The binder covers a largely nonpolar, methionine-rich surface on a bacterial SCP2 domain-containing protein, formed by two helical segments together with a strand and nearby loop residues. All structures and outcomes here are computed rather than measured, so every effect on binding should be read as a prediction.

Target sequence: MDHKITKDEVLKRVSSKITEIGPIGGSINIIIKELGCFHIKDSQGKNIVACEEADADCTVTLSADLYQDILDHKTSGMMAFMQGQLSIDGDMSLAMKVGELIN

Starting binder, a 77-residue minibinder: SYRLLKRLALRAARAAKTRKERIDAVAEAFAALLRIRGIEGGNESEIEAAVQFFKSHFYESDDDEELDDILEYLEQQ

Co-folded model of the target and the binder:
């Protein structure tokens, strides 16, 4: 893969995905190590996405290369989690929503 | 040993008659793998949380290819 995903491309993709999955009932950090933190918060039934780190009910951490591999269908979020390449901290029920956001 | 438990769980996954049985068996193999990796004094509550996350994922998903890929991965570990 010659194209390397950028922070702006991740933000656009996550914002699009969050519209599709509906209210998440909490707050999530997605940390893509080389790119930064993408914070998602359910504010009264509306998901709000910001490029910043904030306190969250669930934090998922992965590398940019892994995120790209997931997008390219070379692996999955669950497979990466089992392999220890993706870490989850906090509310595991919200981690399922993260799976929808990063695929 | 946890390696024997993993092998037995994977055999059960291959023999499962229902999707739920297959998911549960793969989850048991995953739990065994986490214990092999986690060393002594590991976080039993974290292992249980990871197992429940795995089960919840596949109970809601119909992606059998992903489940099969994971079964194959666990067999190689």
């Amino acid at each position: 893969m010659d194209h390397k995903i950028t922070k702006d491309e991740v933000l656009k993709r996550v914002s699009s995905k969050i519209t599709e999955i509906g209210p998440i009932g909490g707050s999530i950090n997605i940390i893509i190590k080389e790119l930064g933190c993408f914070h998602i918060k359910d504010s009264q039934g509306k998901n709000i996405v910001a490029c910043e780190e904030a306190d969250a009910d669930c934090t998922v951490t992965l590398s940019a290369d892994l995120y790209q591999d997931i997008l390219d269908h070379k692996t999955s979020g669950m497979m990466a989690f089992m392999q220890g390449q993706l870490s989850i901290d906090g509310d595991m029920s919200l981690a399922m929503k993260v799976g929808e956001l990063i695929n | 040993s946890y390696r024997l438990l993993k092998r037995l769980a994977l055999r059960a996954a291959r023999a499962a008659k229902t999707r739920k049985e297959r998911i549960d068996a793969v989850a048991e193999a995953f739990a065994a793998l986490l214990r092999i990796r986690g060393i002594e004094g590991g976080n039993e509550s974290e292992i249980e949380a990871a197992v429940q996350f795995f089960k919840s994922h596949f109970y809601e998903s119909d992606d059998d290819e992903e489940l099969d890929d994971i079964l194959e991965y666990l067999e190689q570990q």

The binder meets the target with three of its helices. From helix 2, F30 rests against the target's F81 and M82, and R37 hydrogen-bonds to the M82 backbone. Helix 3 contributes A50, F53, F54, H57 and E60, which between them span the target's surface from M78 to M96. On helix 4, I70, Y73 and L74 lie over the target's M78, M79, M82 and Q83, while E66 hydrogen-bonds to its S76. Each design is made from, and compared with, the best one so far, called the baseline. Swaps always refer to binder positions.

The first design swaps F to T at position 53, which is predicted to be severely harmful. The phenylalanine on helix 3 reaches six target residues: M78, F81, I88, M92, A95 and M96. With threonine, the binder cannot be placed on the target with confidence. A short, partly polar side chain presumably cannot fill the hydrophobic space that the ring occupies.

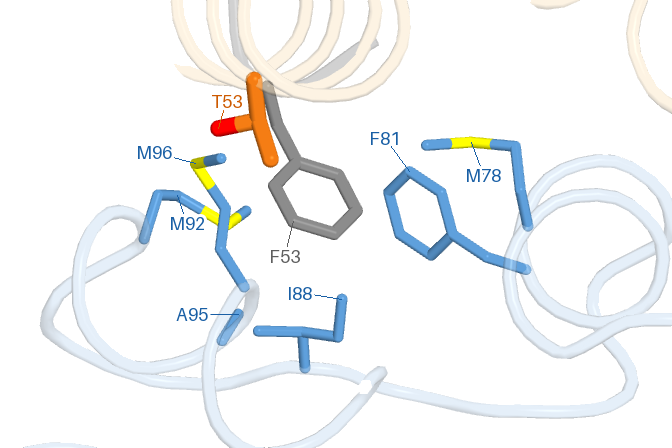
F to T at position 53, overlaid on the earlier design's pose near target M78, F81, I88, M92, A95 and M96, with the old side chain gray, the new one orange and target residues blue. Each close-up shows one of several predicted models, with close polar atoms joined by dashes; the description keeps to bonds found in a majority of the models.

With A to E at position 50, the modelled interface deteriorates sharply. The alanine, also on helix 3, sits against the target's F81, whereas the glutamate variant has no reliable bound arrangement. The likely difficulty is the cost of burying a negative charge beside an aromatic ring.

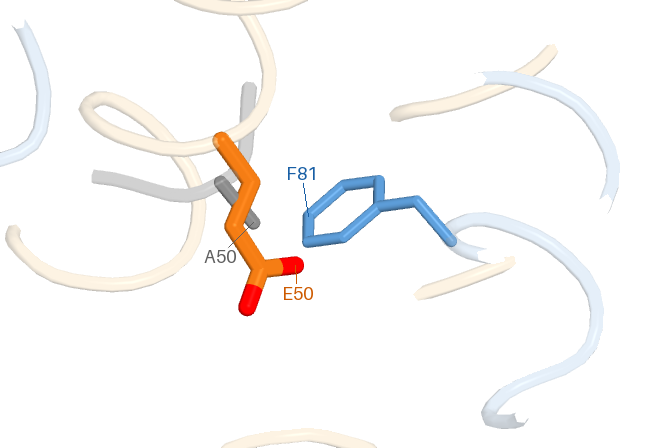
A to E at position 50, shown with target F81.

Two swaps on helix 4, D to E at position 69 and Y to R at position 73, are together predicted to be very harmful. In the baseline, D69 only grazes the target's M79, while Y73 lies against M79 and Q83. The variant's placement is too uncertain to assign new contacts. Exchanging an aromatic face for a charged group is the more drastic change and the likelier cause, although this design alone cannot separate the two.

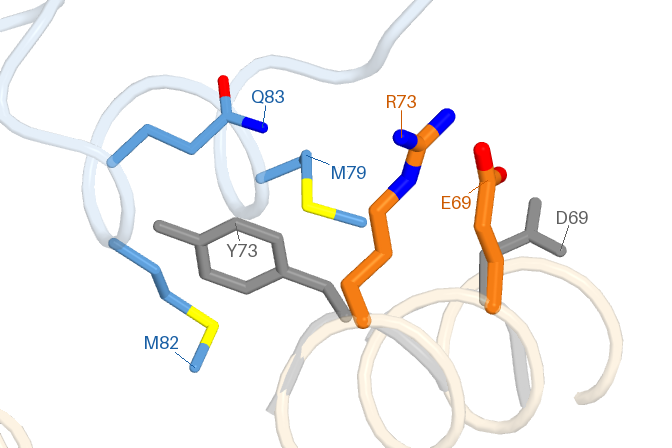
Y to R at position 73 and D to E at position 69, overlaid on the earlier design's pose beside target M79, M82 and Q83.

Combining S to T at position 56 with D to E at position 69 is predicted to be harmless, though it offers no gain. Both positions are peripheral: residue 56 on helix 3 skims the target's M96 before and after, and residue 69 does the same with M79. The binder's H57 adds a contact with M96. That E69 is tolerated here points further toward R73 as the problem in the previous design. The starting binder remains the baseline.

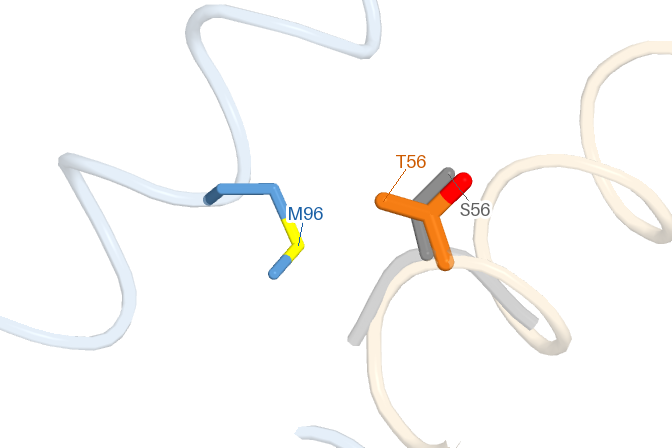
S to T at position 56, shown with target M96.

The modelled interface deteriorates greatly with F to V at position 30 and D to M at position 69. Valine on helix 2 keeps the contact with the target's M82 but no longer reaches F81, and M69 settles against the target's T75. On helix 3, A50 and F53 also lose F81, and F53 loses I88. The missing ring may loosen the whole cluster around F81, but the methionine could share the blame.

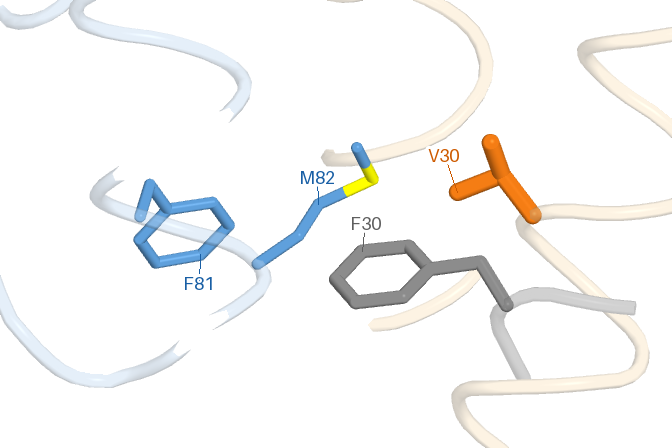
F to V at position 30, shown with target F81 and M82.

On its own, F to M at position 30 is predicted to be harmful. Like valine, methionine retains the target's M82 and gives up F81. The binder's Y73 gains M82, but F53 comes away from F81, I88 and M92. Hydrophobicity alone therefore seems insufficient here: the rigid ring probably both contacts F81 and helps hold F53 in place.

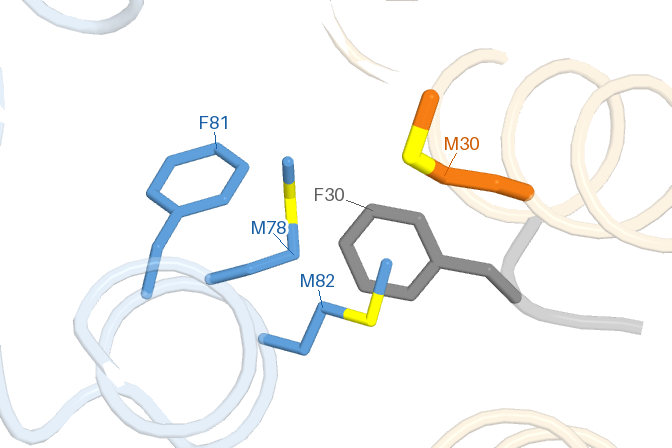
F to M at position 30, shown with target M78, F81 and M82.

Swapping L to N at position 74 makes the modelled interface deteriorate. The leucine on helix 4 rests on the target's M82, which asparagine only brushes. The binder shifts on the target, so that Y73 picks up M82 while A50 loses F81 and F53 loses both F81 and I88. A polar amide is a poor partner for methionine, and the leucine may also help seat helix 4 within the binder.

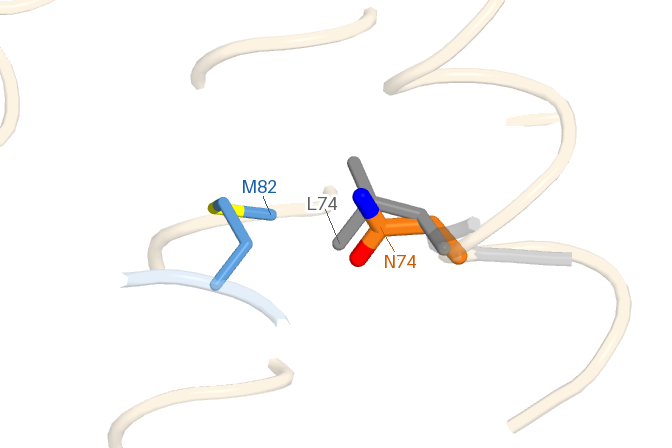
L to N at position 74 beside target M82, with the old binder overlaid on the new pose.

F to W at position 54 is predicted to be harmful. Either aromatic residue on helix 3 contacts the target's M78 and M82, but with tryptophan present the binder's I70 loses M78. The larger ring may crowd a space that helices 3 and 4 share.

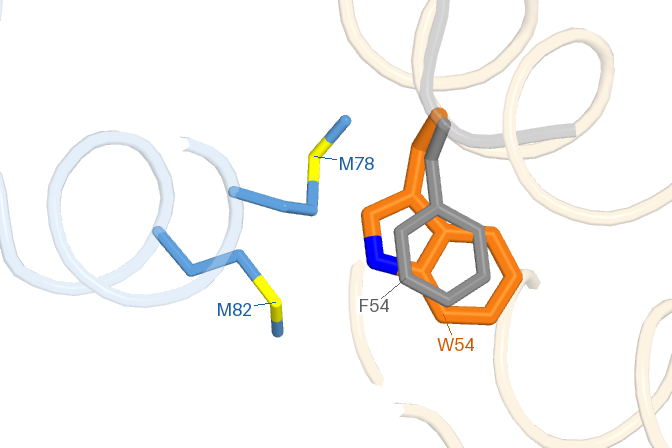
F to W at position 54, shown with target M78 and M82.

With V to L at position 26 and F to V at position 54, the modelled interface improves. V26 on helix 2 has no consistent contact with the target, while leucine just reaches M82. V54 keeps both of the phenylalanine's partners, M78 and M82, and the contact that helix 4 makes with M82 passes from L74 to Y73. Enlarging one side chain while shrinking another may give a better fit around this methionine, though neither swap can be credited alone. Both are carried forward in the new baseline.

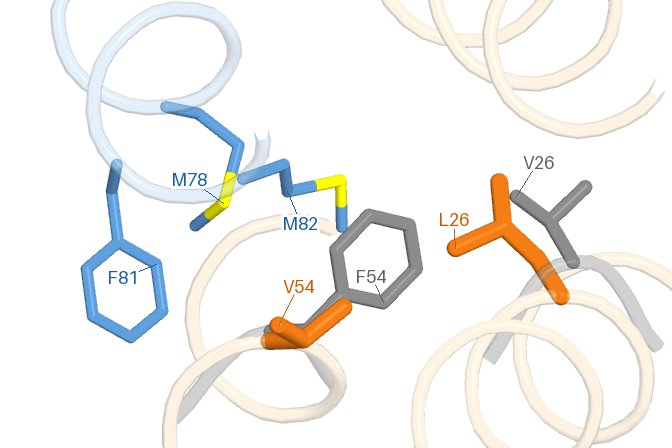
F to V at position 54 and V to L at position 26, shown with target M78, F81 and M82.

Made alone on this baseline, D to E at position 69 is predicted to be harmless. Either acid makes only glancing contact with the target's M79, so the extra methylene appears to matter little at this edge. The swap is not kept.

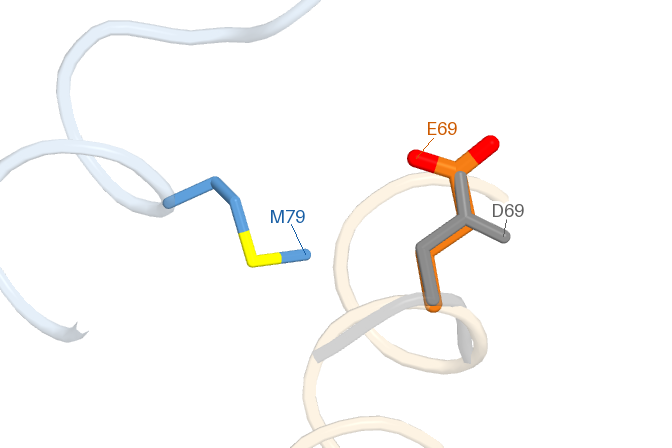
D to E at position 69, shown with target M79.

The next design pairs R to Q at position 37 with E to D at position 66, and the modelled interface deteriorates. Both hydrogen bonds disappear: Q37 does not reach the target's M82 backbone, and D66 lightly touches M79 instead of bonding to S76. The binder's A49 gains M92, but I70 loses M78 and Y73 loses M79 and M82. The replacements are probably too short to make the original bonds, although their separate costs are unknown.

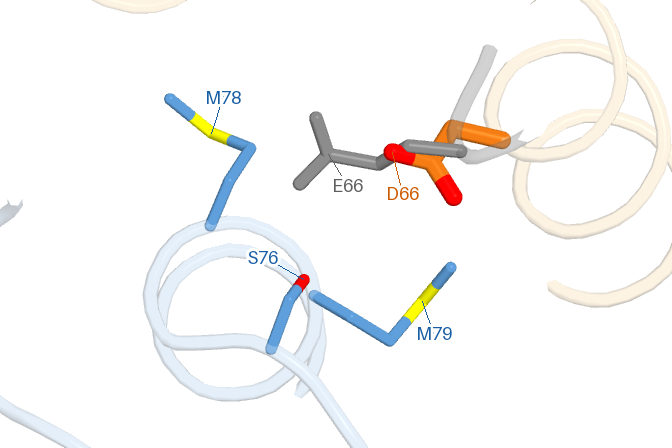
E to D at position 66, shown with target S76, M78 and M79.

E to A at position 66, with R37 left intact, is predicted to be harmful. Alanine gives up the hydrogen bond to the target's S76 and makes no lasting contact in its place. I70 and Y73 lose the same methionine contacts as in the preceding design. This suggests that a side chain able to reach the target from position 66 helps hold helix 4 against it.

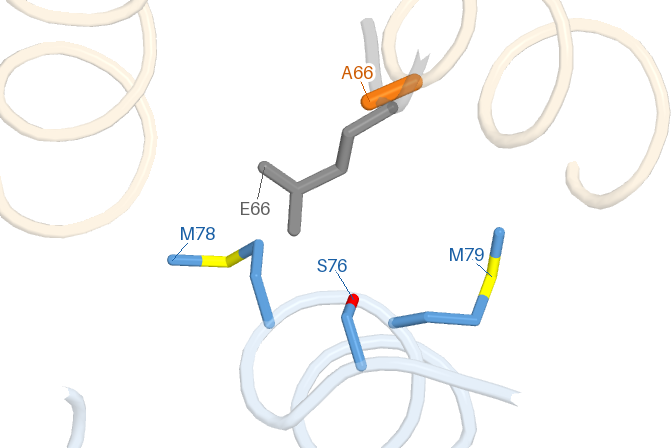
E to A at position 66, shown with target S76, M78 and M79.

When F is swapped to V at position 53, the modelled interface deteriorates. Valine keeps the target's F81 and M92 but loses M78, I88, A95 and M96. Elsewhere, the binder's A49 gains M92 and Y73 loses M82. Valine resembles threonine in shape but is wholly nonpolar, which may be why some contact survives, though the two are tested on different baselines. Neither has the reach of phenylalanine.

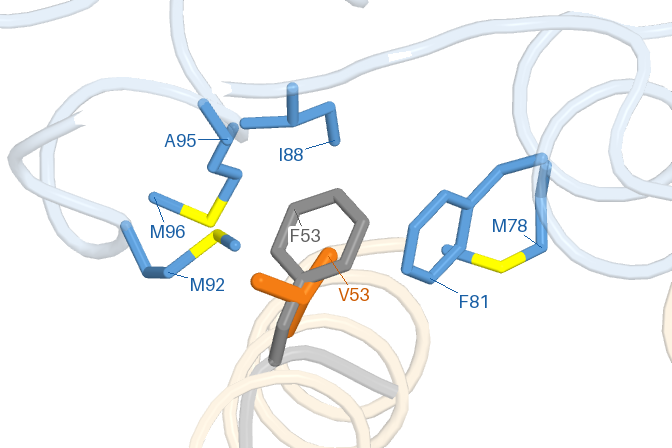
F to V at position 53, shown with target M78, F81, I88, M92, A95 and M96.

A to Y at position 50 is predicted to be helpful. Where alanine meets only the target's F81, tyrosine contacts F81 and M92 and hydrogen-bonds to the backbone of I88 in the strand. The neighbouring A49 also gains M92. The site evidently has room for a large side chain, so the earlier glutamate probably suffers from its charge rather than its size. Y50 joins L26 and V54 in the baseline.

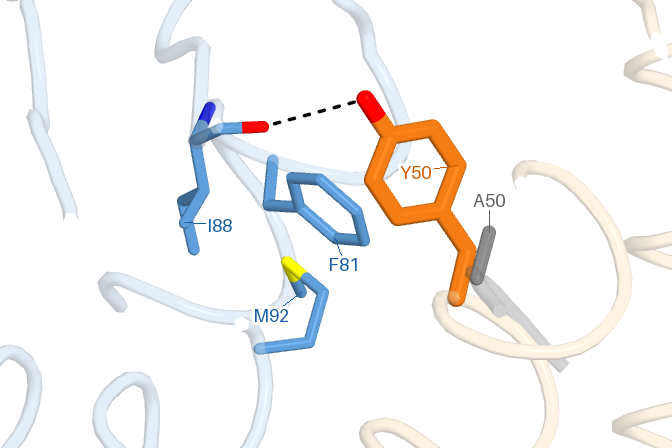
A to Y at position 50, shown with target F81, I88 and M92.

Together, E to L at position 66 and I to A at position 70 are predicted to be strongly harmful. Leucine trades the hydrogen bond to the target's S76 for nonpolar contact with M78 and M79. Those are the two residues that position 70 loses, since alanine reaches only M82. The surroundings rearrange as well: the binder's F58 moves from M78 to M82, V54 gains F81, D69 gains M79 and A49 loses M92. Altering two of the attachments of helix 4 at once may be more than the interface can absorb.

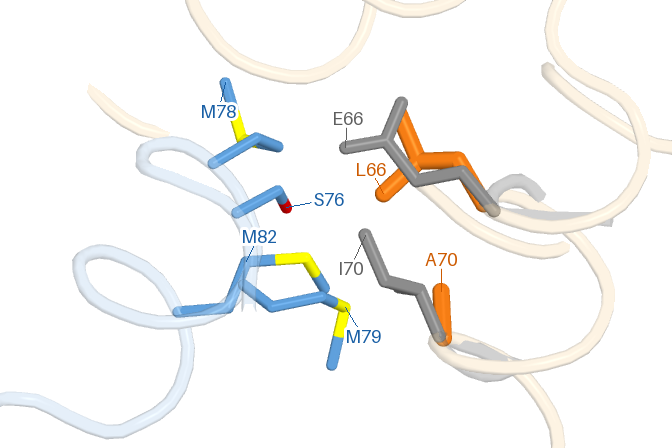
I to A at position 70 and E to L at position 66, shown with target S76, M78, M79 and M82.

H to F at position 57 with E to L at position 66 leaves the modelled interface about as good as before. F57 on helix 3 keeps the histidine's contact with the target's M78 and adds M96. L66 rests on M79 in place of the bond to S76, while I70 loses M78 and Y73 loses M82. The new nonpolar contacts may offset these losses, so the hydrogen bond seems replaceable in this setting. Neither swap is retained.

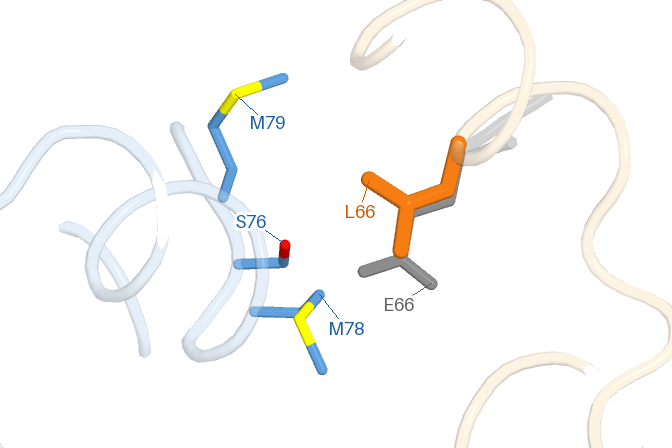
E to L at position 66, shown with target S76, M78 and M79.

The combination of S to T at position 56 and I to A at position 70 is predicted to be harmless. Threonine touches the target's M96 more lightly than serine does in this baseline, and A70 again keeps only M82. The binder's Y73 loses M79 and M82, while V54 gains F81, H57 gains M96 and D69 gains M79. The contacts do not readily explain why so much change costs so little. L66 and A70 are each tolerated with another partner, which suggests that their earlier penalty arises from the pairing. The baseline is unchanged.

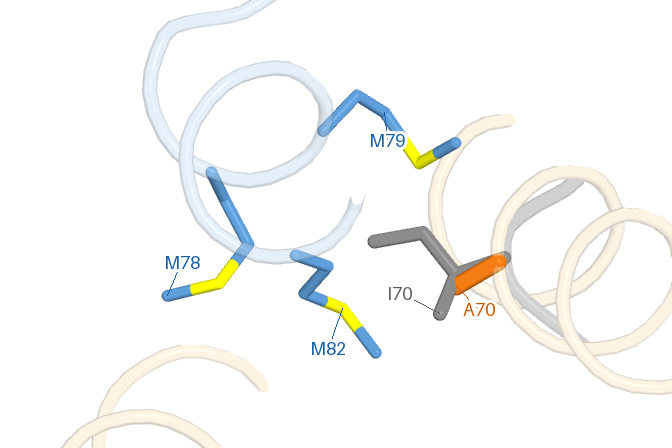
I to A at position 70, shown with target M78, M79 and M82.

With L to V at position 26 and V to I at position 54, the modelled interface deteriorates. Returning to valine removes the light contact between position 26 and the target's M82, while I54 meets M78 and M82 just as V54 does. So small a difference in contacts does not fully explain the result. The balance of side-chain volumes around M82 may matter, but the two effects cannot be separated.

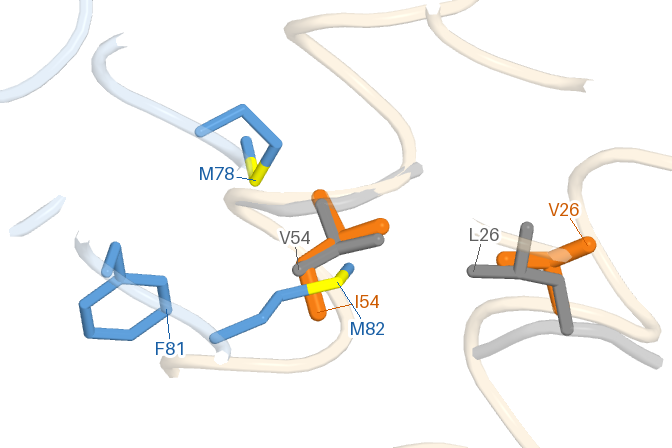
V to I at position 54 and L to V at position 26, shown with target M78, F81 and M82.

The best design overall carries three swaps: V to L at position 26, A to Y at position 50 and F to V at position 54. It is predicted to be far better than the starting binder, and its interface is modelled with confidence.

Final binder: SYRLLKRLALRAARAAKTRKERIDALAEAFAALLRIRGIEGGNESEIEAYVQFVKSHFYESDDDEELDDILEYLEQQ

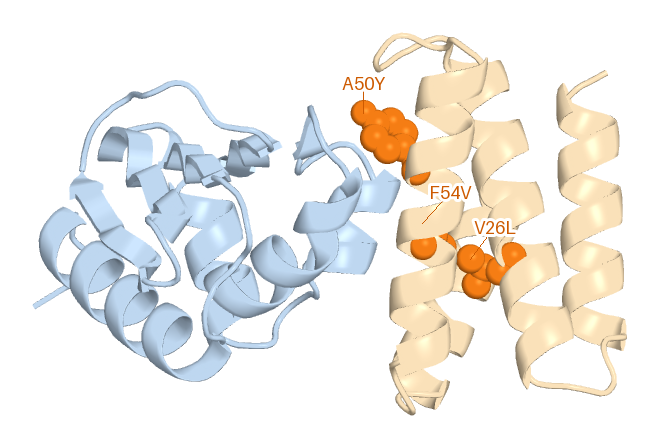
The whole final complex, with the target pale blue, the binder pale orange and the side chains that differ from the start as orange spheres.

For this target, the predictions favor close nonpolar coverage of its M78, M79, F81, M82, M92 and M96, with aromatic binder residues at the centre. They favor phenylalanine at position 53, which spans the hydrophobic patch, and at position 30, which meets F81 and M82. Tyrosine suits position 50, where it combines nonpolar contact with a hydrogen bond to the target's I88 backbone, and appears worth keeping at position 73. Around the target's M82, the preferred arrangement is a compact valine at 54 paired with leucine at 26, with leucine retained at 74.

At the margins, the predictions support keeping E66 for its bond to the target's S76 and, less certainly, R37 for its bond to the M82 backbone. Positions 56 and 69 accept conservative swaps. The changes to avoid are small side chains at 53, loss of the ring at 30, glutamate at 50, tryptophan at 54, asparagine at 74, alanine at 66, probably arginine at 73, and leucine at 66 combined with alanine at 70. The final model also places the binder's E46 near the target's D89, a pairing of like charges whose effect remains untested.